# Designing a minibinder against TrbM

The target is the conjugal transfer protein TrbM from Pasteurellaceae.

Target sequence: MKNLKLSLILSGLIILSSNNTLANGEILTGDPRLACEAILCLSSGKRPDECTPSIRRYFSITDKKLHRLIRKRLNFLNLCPKDNKGIDKDVLARIGLDQEKQKRGMDSLTNVIIHLPHECTSKSLNAQIQRRVERSCDGGKNCDYSYYYRISPKMPQSCIDLKNHEWTRIELPIQYGNNNWVEGSQYSHPPLPPIWFLKDDLEKFKSKQMPR

Starting binder: MTEKEVIKKLKEIIKKFKNGEITESELISKARNLFRYMSPSLALVYFLIVLEAIKYKDNPERLEEILKVLEEEL

In silico complex, binder last:
Amino acid sequence: MKNLKLSLILSGLIILSSNNTLANGEILTGDPRLACEAILCLSSGKRPDECTPSIRRYFSITDKKLHRLIRKRLNFLNLCPKDNKGIDKDVLARIGLDQEKQKRGMDSLTNVIIHLPHECTSKSLNAQIQRRVERSCDGGKNCDYSYYYRISPKMPQSCIDLKNHEWTRIELPIQYGNNNWVEGSQYSHPPLPPIWFLKDDLEKFKSKQMPR
Amino acid sequence: MTEKEVIKKLKEIIKKFKNGEITESELISKARNLFRYMSPSLALVYFLIVLEAIKYKDNPERLEEILKVLEEEL
């Protein structure tokens, strides 16, 4: 008499069937895909519009404490596989990217990216507003406050590091025009003229100002 | 899409980039789309190959070396 082991056989068959689906379904999806794409997209100055979801996902990571922000960013970027246990190392070695160069370059690039304050674009740089409050107290009784605003003239060091990384091809904007402090209210400022331009955009801007 | 089909498409895209038929922006767009069909363990390999091709944009001999390696994987 054969024992009632049909249920164990059916359970075993179900388990075996699901393994092939996981192997075929192991494609780069979700946050791991967005992490890989963010690294690729941030490494180039010629970012196609298709980069927007990954870059937006990356810069949506926030925290009030810098050290927690950096940890969260690193955890996100590490979702992109950088472990070569499942990677054919021979392909990369044949193009001259030995294991040490791969690790050093990826670690250094990741270290730059986790410190980026923004995309290092002219749009991002022109969005950085400095605010200065000046207080004038008449005999210490009544205080008048004046609020001054300008576009930050500071190029972030991490944007410079991104440009200078051996694996990146980044063009950084340059400054042009006046960046005087402009008086506003406590909660708003007048429109501030842009001061950060890519070189080609600046040449177009200047050509529009030239008499013909 | 199989891994060999991905490698074949990546080779075609890099060849077009070498020949000036597509821009750096178009290379990134097409390569990014191909990564959607890769296992996570292989994404690093192809990511680094794309970055290497961009780095040597003006060096057709180097780009040809990369293309030869990709051909040998097919």
């Amino acid at each position: 008499m054969k024992n009632l082991k049909l249920s164990l056989i059916l359970s075993g068959l179900i388990i075996l069937s699901s393994n092939n689906t996981l192997a075929n379904g192991e494609i780069l999806t979700g946050d791991p895909r967005l992490a890989c794409e963010a690294i690729l997209c941030l490494s180039s100055g010629k970012r196609p519009d298709e980069c927007t979801p990954s870059i937006r996902r990356y810069f949506s990571i926030t925290d009030k404490k810098l050290h927690r922000l950096i940890r969260k960013r690193l955890n996100f970027l590490n979702l992109c596989p950088k472990d070569n246990k499942g990677i054919d190392k021979d392909v990369l070695a044949r193009i001259g990217l030995d294991q040490e160069k791969q690790k050093r370059g990826m670690d250094s690039l990741t270290n730059v990216i986790i410190h980026l304050p923004h995309e290092c674009t002219s749009k991002s740089l022109n969005a950085q507003i400095q605010r200065r409050v000046e207080r004038s107290c008449d005999g210490g009784k009544n205080c008048d406050y004046s609020y001054y605003y300008r576009i930050s003239p500071k190029m972030p060091q991490s944007c410079i590091d991104l440009k200078n990384h051996e694996w990146t091809r980044i063009e950084l904007p340059i400054q042009y025009g006046n960046n005087n402090w402009v008086e506003g209210s406590q909660y708003s400022h007048p429109p501030l003229p842009p001061i950060w331009f890519l070189k080609d955009d600046l040449e177009k801007f200047k050509s529009k100002q030239m008499p013909r | 899409m199989t891994e060999k089909e991905v490698i074949k498409k990546l080779k075609e895209i890099i060849k077009k980039f070498k020949n000036g038929e597509i821009t750096e922006s178009e290379l990134i767009s097409k390569a990014r789309n191909l990564f959607r069909y890769m296992s996570p363990s292989l994404a690093l390999v192809y990511f680094l190959i794309v970055l290497e091709a961009i780095k040597y944009k003006d060096n057709p001999e180097r780009l040809e070396e990369i293309l030869k390696v990709l051909e040998e994987e097919l």

All structures and binding effects described here are computed predictions, not measurements.

## 1. I28Y and R62I

Binder Ile28, in helix 2, packs against the target's Leu40, Ser44 and Pro48, while Arg62, in helix 4, touches target Ile95 and hydrogen-bonds to its backbone. With both replaced, predicted binding is about unchanged, so the starting binder remains the working design. Tyr28 touches only Ser44, Ile62 has no steady partner, and the binder shifts position. New contacts elsewhere may offset those lost.

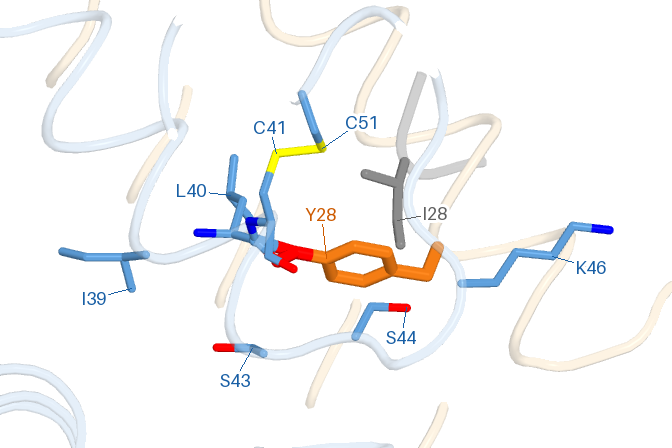
I28Y near target Leu40, Ser44 and Lys46, with the old side chain gray, the new one orange and target residues blue. These views use one predicted model apiece and draw its polar contacts as dashes; a bond that most other predictions lack is treated as absent in the text.

## 2. L44G

Leu44, in the binder loop between helices 2 and 3, rests against target Lys82. Replacing it with glycine brings a large predicted gain, and this mutant becomes the working design. Gly44 forms a backbone-to-backbone hydrogen bond with target Pro81, and binder Phe35 picks up target Arg33 and Glu37. Glycine has no side chain and allows unusual backbone angles, which probably lets the two loops fit together better.

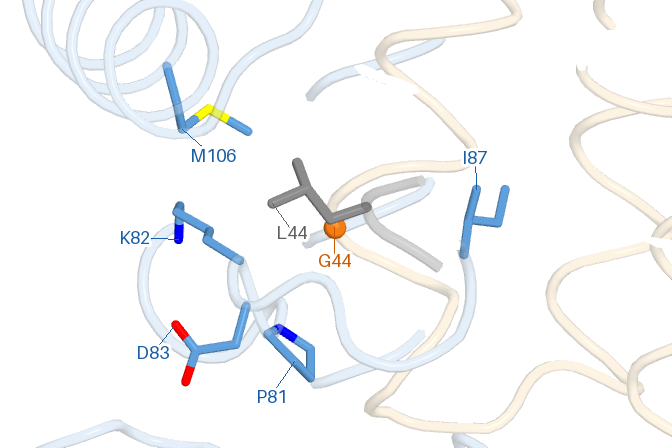
L44G beside target Pro81, Lys82 and Asp83.

## 3. Y37F and M38R

Binder Tyr37 grazes target Ile27 at the end of helix 2, and the next residue, Met38, shares a backbone hydrogen bond with target Leu28. The modelled interface deteriorates, and both replacements are dropped. Phe37 and Arg38 only brush the target, and the bond to Leu28 disappears. That may have unfastened this edge, although the two effects cannot be separated.

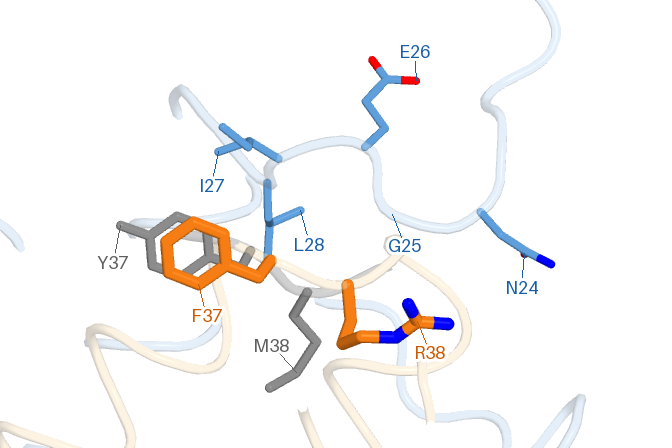
Y37F and M38R near target Glu26, Ile27 and Leu28.

## 4. E73I

In binder helix 4, Glu73 lies against target Ile87 and hydrogen-bonds to the backbone of Asp88. Isoleucine makes no appreciable difference to predicted binding, and the working design keeps glutamate. Ile73 still touches Ile87 but cannot form the hydrogen bond, which suggests that this bond, close to the binder's C-terminus, contributes little.

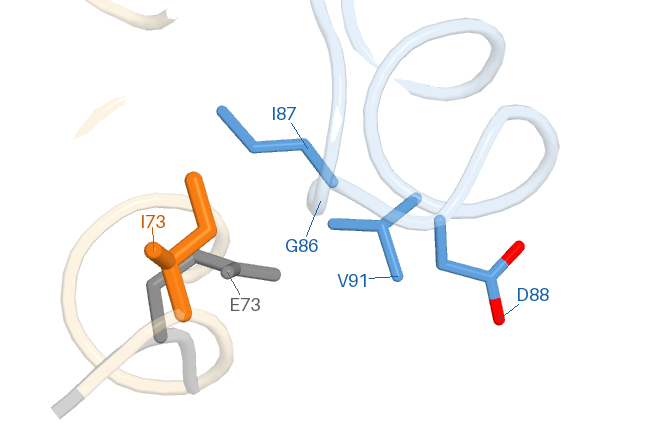
E73I beside target Ile87, Asp88 and Val91.

## 5. L51A and E73F

Leu51, in binder helix 3, packs against the target's Leu40, Ser43 and Trp167, while Glu73 meets Ile87 and Asp88. The result is a large predicted loss, so the mutant is discarded. Ala51 scarcely reaches Trp167, whereas Phe73 contacts Ile87 and Val91. Since position 73 tolerates isoleucine, the gap left by shortening Leu51 is the likelier cause, though the bulky phenylalanine could also contribute.

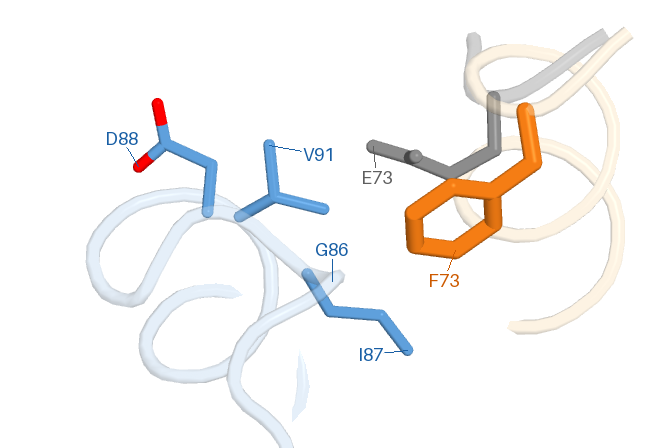
E73F near target Ile87, Asp88 and Val91.

## 6. I7Q and E24K

Ile7, in binder helix 1, lightly touches target Gly86 and Ile87. Glu24, in helix 2, hydrogen-bonds to target Ser44 and lies along Lys46. With these replacements the modelled interface deteriorates sharply, and neither is kept.

Gln7 has no stable target contact, while Lys24 bonds to the backbones of target Ser43 and Thr168. Those bonds may not compensate for placing a positive charge near target Lys46 and Arg169. A polar residue at position 7 could also disturb the binder's own packing.

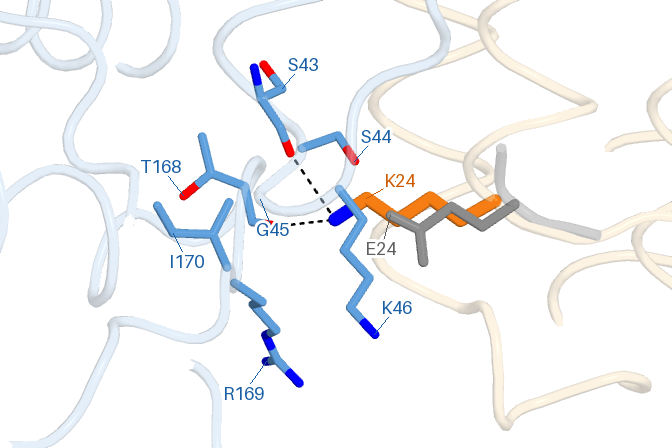
E24K among target Ser43, Ser44, Lys46, Thr168 and Arg169.

## 7. L42D

Binder loop residue Leu42 covers target Gly86 and Ile87. Aspartate here gives a predicted loss, so leucine stays. Asp42 hydrogen-bonds to the backbones of target Lys85 and Gly86 but gives up the packing on Ile87. A charged group is costly to strip of water, and the new bonds apparently do not repay that cost and the lost hydrophobic contact.

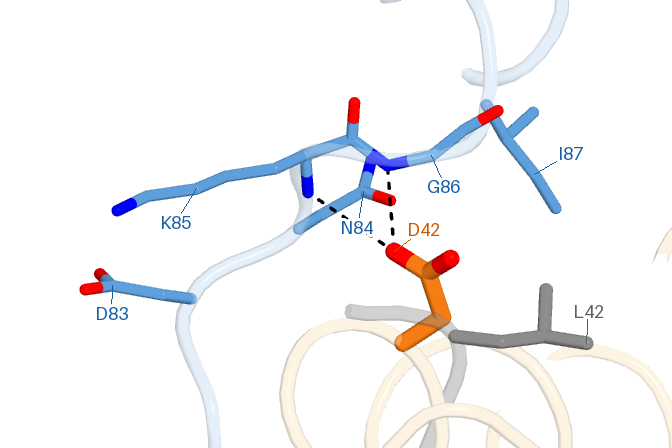
L42D beside target Lys85, Gly86 and Ile87.

## 8. S29N and R32F

Both positions lie in binder helix 2. Ser29 touches target Pro48 and hydrogen-bonds to Glu50, while Arg32 forms a salt bridge with target Glu37 and bonds to the Glu50 backbone. A large predicted loss follows, and the working design stands.

Asn29 packs on Pro48 and Glu50, and Phe32 spreads across target Glu37, Leu40, Cys41, Glu50 and Cys51. Despite the broader contact, the salt bridge and hydrogen bonds are gone. This acidic patch probably prefers polar partners, though neither replacement is tested alone.

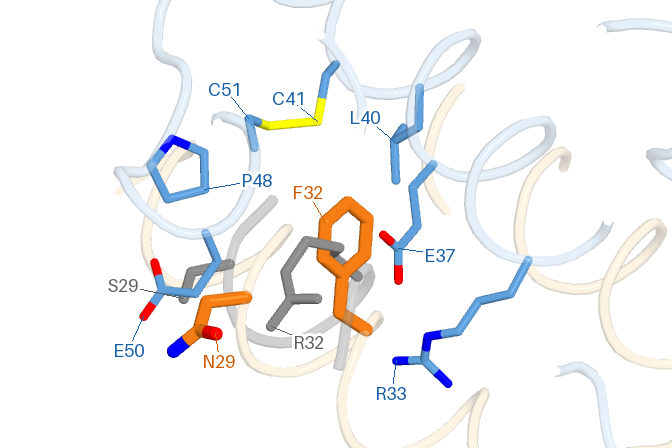
S29N and R32F facing target Glu37, Pro48 and Glu50.

## 9. G44S

Binder Gly44 holds the backbone hydrogen bond to target Pro81. When serine takes its place, the modelled interface deteriorates, so glycine is retained. Ser44 bonds to the backbone of target Asp83 instead. Both leucine and serine fare worse than glycine, suggesting that even a small side chain crowds or constrains this loop.

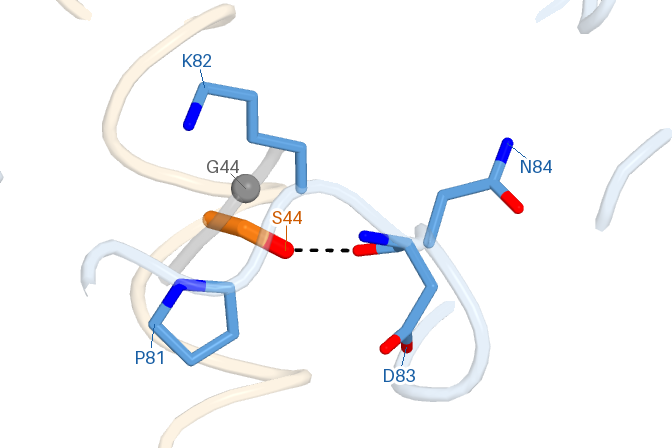
G44S near target Pro81, Lys82 and Asp83.

## 10. I54M

Ile54, late in binder helix 3, packs against target Arg169 and makes a backbone hydrogen bond to it. With methionine the modelled interface improves, and this mutant becomes the working design. Met54 lacks that bond but reaches target Ser43 and Ser44 as well as Arg169, and binder Glu24 regains a salt bridge to Arg169. The longer, unbranched side chain plausibly spans these two stretches of the target better.

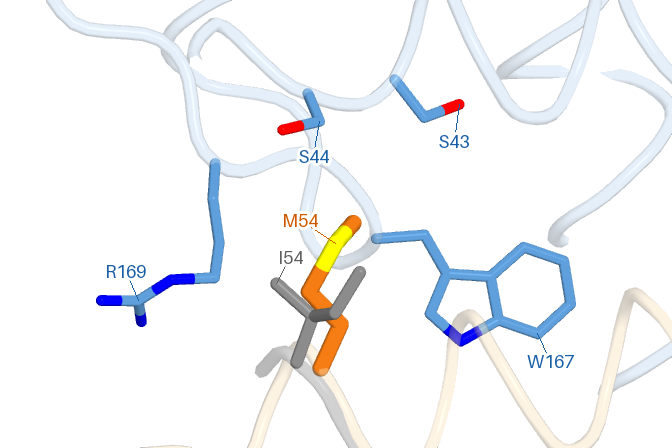
I54M among target Ser43, Ser44 and Arg169.

## 11. E3Y and S41D

Glu3, in binder helix 1, barely meets target Gly86, and binder loop residue Ser41 skims the target from Asp83 to Gly86. Together the replacements yield a predicted gain, and both enter the working design.

Tyr3 packs on Gly86 and Ile87, and Asp41 makes a backbone-to-backbone hydrogen bond with Gly86. Either or both may secure this target loop. The bond between binder Gly44 and target Pro81 disappears, so the improved design evidently does not depend on it.

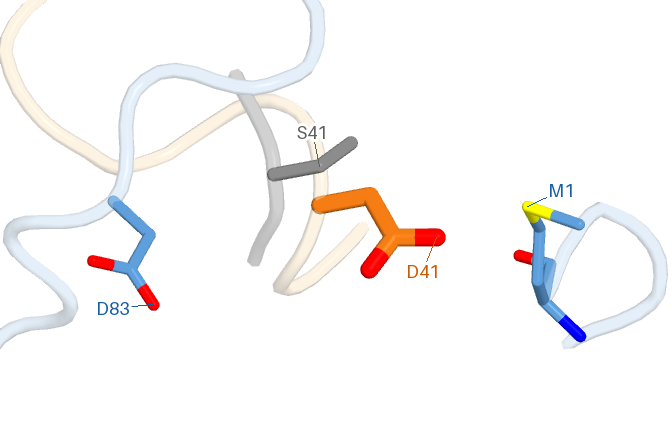
S41D with target Met1 and Asp83.

## 12. I66Y

Ile66, in binder helix 4, sits against target Ile95. Tyrosine causes a large predicted loss and is rejected. Tyr66 still touches Ile95, but binder Ile49 loses target Leu92 and Ile95, and Asp41 loses its bond to Gly86. The larger ring may push apart surfaces that fit closely around isoleucine.

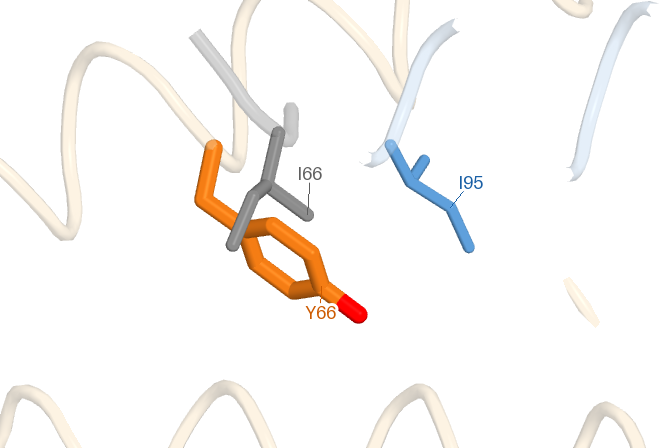
I66Y beside target Ile95.

## 13. R32N and R62L

Binder Arg32 packs on target Glu37 and Glu50, forming a salt bridge with the former, and Arg62 bonds to the backbone of target Ile95. The modelled interface deteriorates in this mutant, which is set aside.

Asn32 touches only Glu37, without a salt bridge, and Leu62 has no lasting contact. Mutant 1 also loses Arg62 with no net predicted change, so the missing charge at position 32 is the stronger suspect, although it is not isolated.

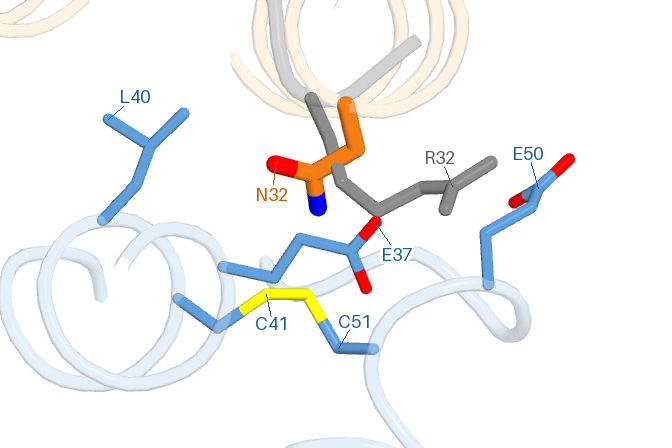
R32N near target Glu37 and Glu50.

## 14. Y37W

Binder Tyr37 makes only glancing contact with target Ile27. For tryptophan the outcome is a predicted loss, so tyrosine remains. Trp37 finds no steady target partner. Such a small change in contacts does not readily explain the result.

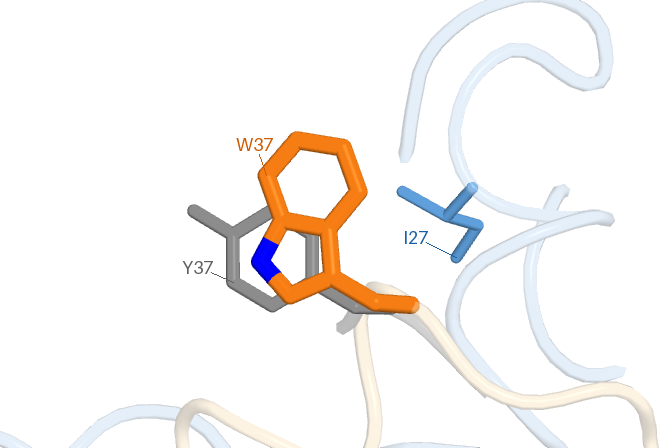
Y37W near target Ile27.

## 15. I28M and L70I

Binder Ile28 packs on target Leu40, Ser44 and Pro48, and Leu70, in helix 4, just reaches target Ile95. The modelled interface deteriorates greatly, and the pair is discarded.

Both new residues keep the same partners, although binder Met54 loses target Ser44 and Arg169. These contacts leave the size of the loss unexplained. Altered packing within the binder is possible, since even chemically similar side chains differ in shape.

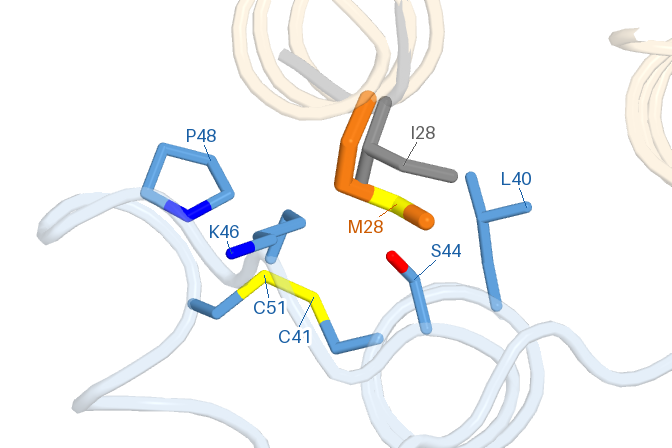
I28M among target Leu40, Ser44 and Pro48.

## 16. F35M

Phe35, in binder helix 2, packs against the target's Leu28, Arg33, Cys36, Glu37 and Leu40. Methionine produces a predicted loss and is not adopted. Met35 only grazes Leu28, Glu37 and Leu40. A broad, rigid ring appears to fill this site in a way that a slender hydrophobic chain cannot.

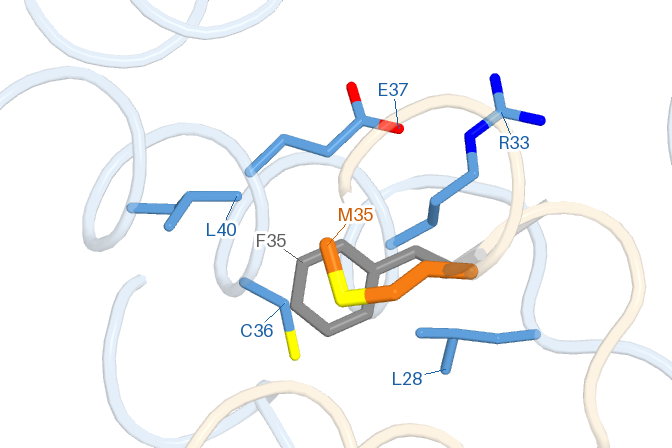
F35M among target Leu28, Arg33, Cys36, Glu37 and Leu40.

## 17. R36P and K55N

Arg36, in binder helix 2, lies against the similarly charged target Arg33. Lys55, in helix 3, sits near target Lys101 and forms a salt bridge with Glu166. Replacing both leads to a predicted loss, leaving the working design as it is.

Pro36 still touches Arg33, while Asn55 bonds to the Glu166 backbone and packs on target Trp167. Two like-charge pairings are removed, but so is the salt bridge, and binder Phe35 loses Arg33. Proline may also distort the helix, so either replacement could be responsible.

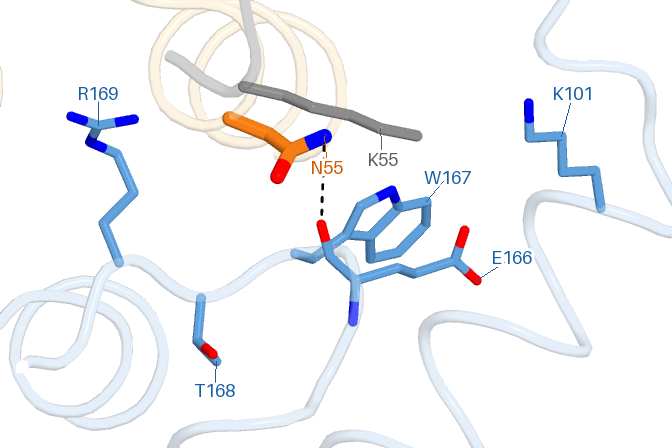
K55N near target Lys101, Glu166 and Trp167.

## The final design

The best design overall is mutant 11, which carries E3Y, S41D, L44G and I54M. It shows a large predicted gain over the start, and its interface is modelled with confidence.

Final binder: MTYKEVIKKLKEIIKKFKNGEITESELISKARNLFRYMSPDLAGVYFLIVLEAMKYKDNPERLEEILKVLEEEL

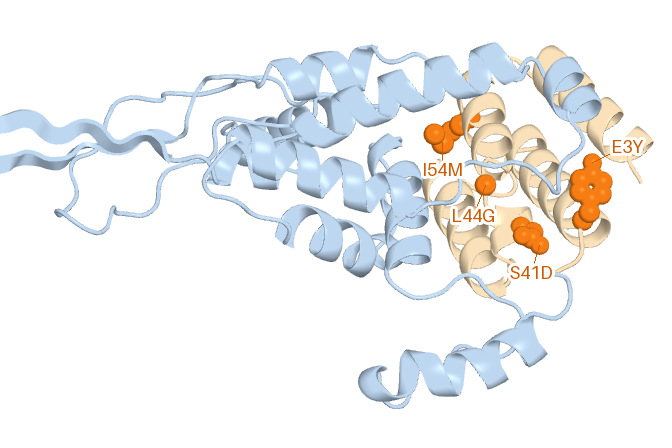
The final complex, with the target pale blue, the binder pale orange and the side chains that differ from the start as orange spheres.

## What TrbM wants from a binder

Replacements made singly give the clearest guidance. The predictions favor glycine at binder position 44, beside the target loop around Pro81, and hydrophobic leucine over aspartate at 42. They favor an aromatic ring at 35 against target Leu28 and Leu40, a long, flexible methionine at 54 between target Ser44 and Arg169, and compact isoleucine at 66 against target Ile95. Tyrosine is preferred to tryptophan at 37, for unclear reasons, while position 73 accepts either glutamate or isoleucine.

Paired replacements give more tentative support to Tyr3 with Asp41 along target Gly86 and Ile87, and to Leu51 against target Trp167. They also favor keeping complementary charges, with binder Glu24 facing target Arg169, Arg32 facing Glu37, and Lys55 facing Glu166.

The predictions argue against adding a side chain at 44, a charge at 42 or bulk at 66, and against slimming the ring at 35. Trading salt bridges or close hydrophobic packing for new hydrogen bonds or broader contact also appears unfavorable on this target.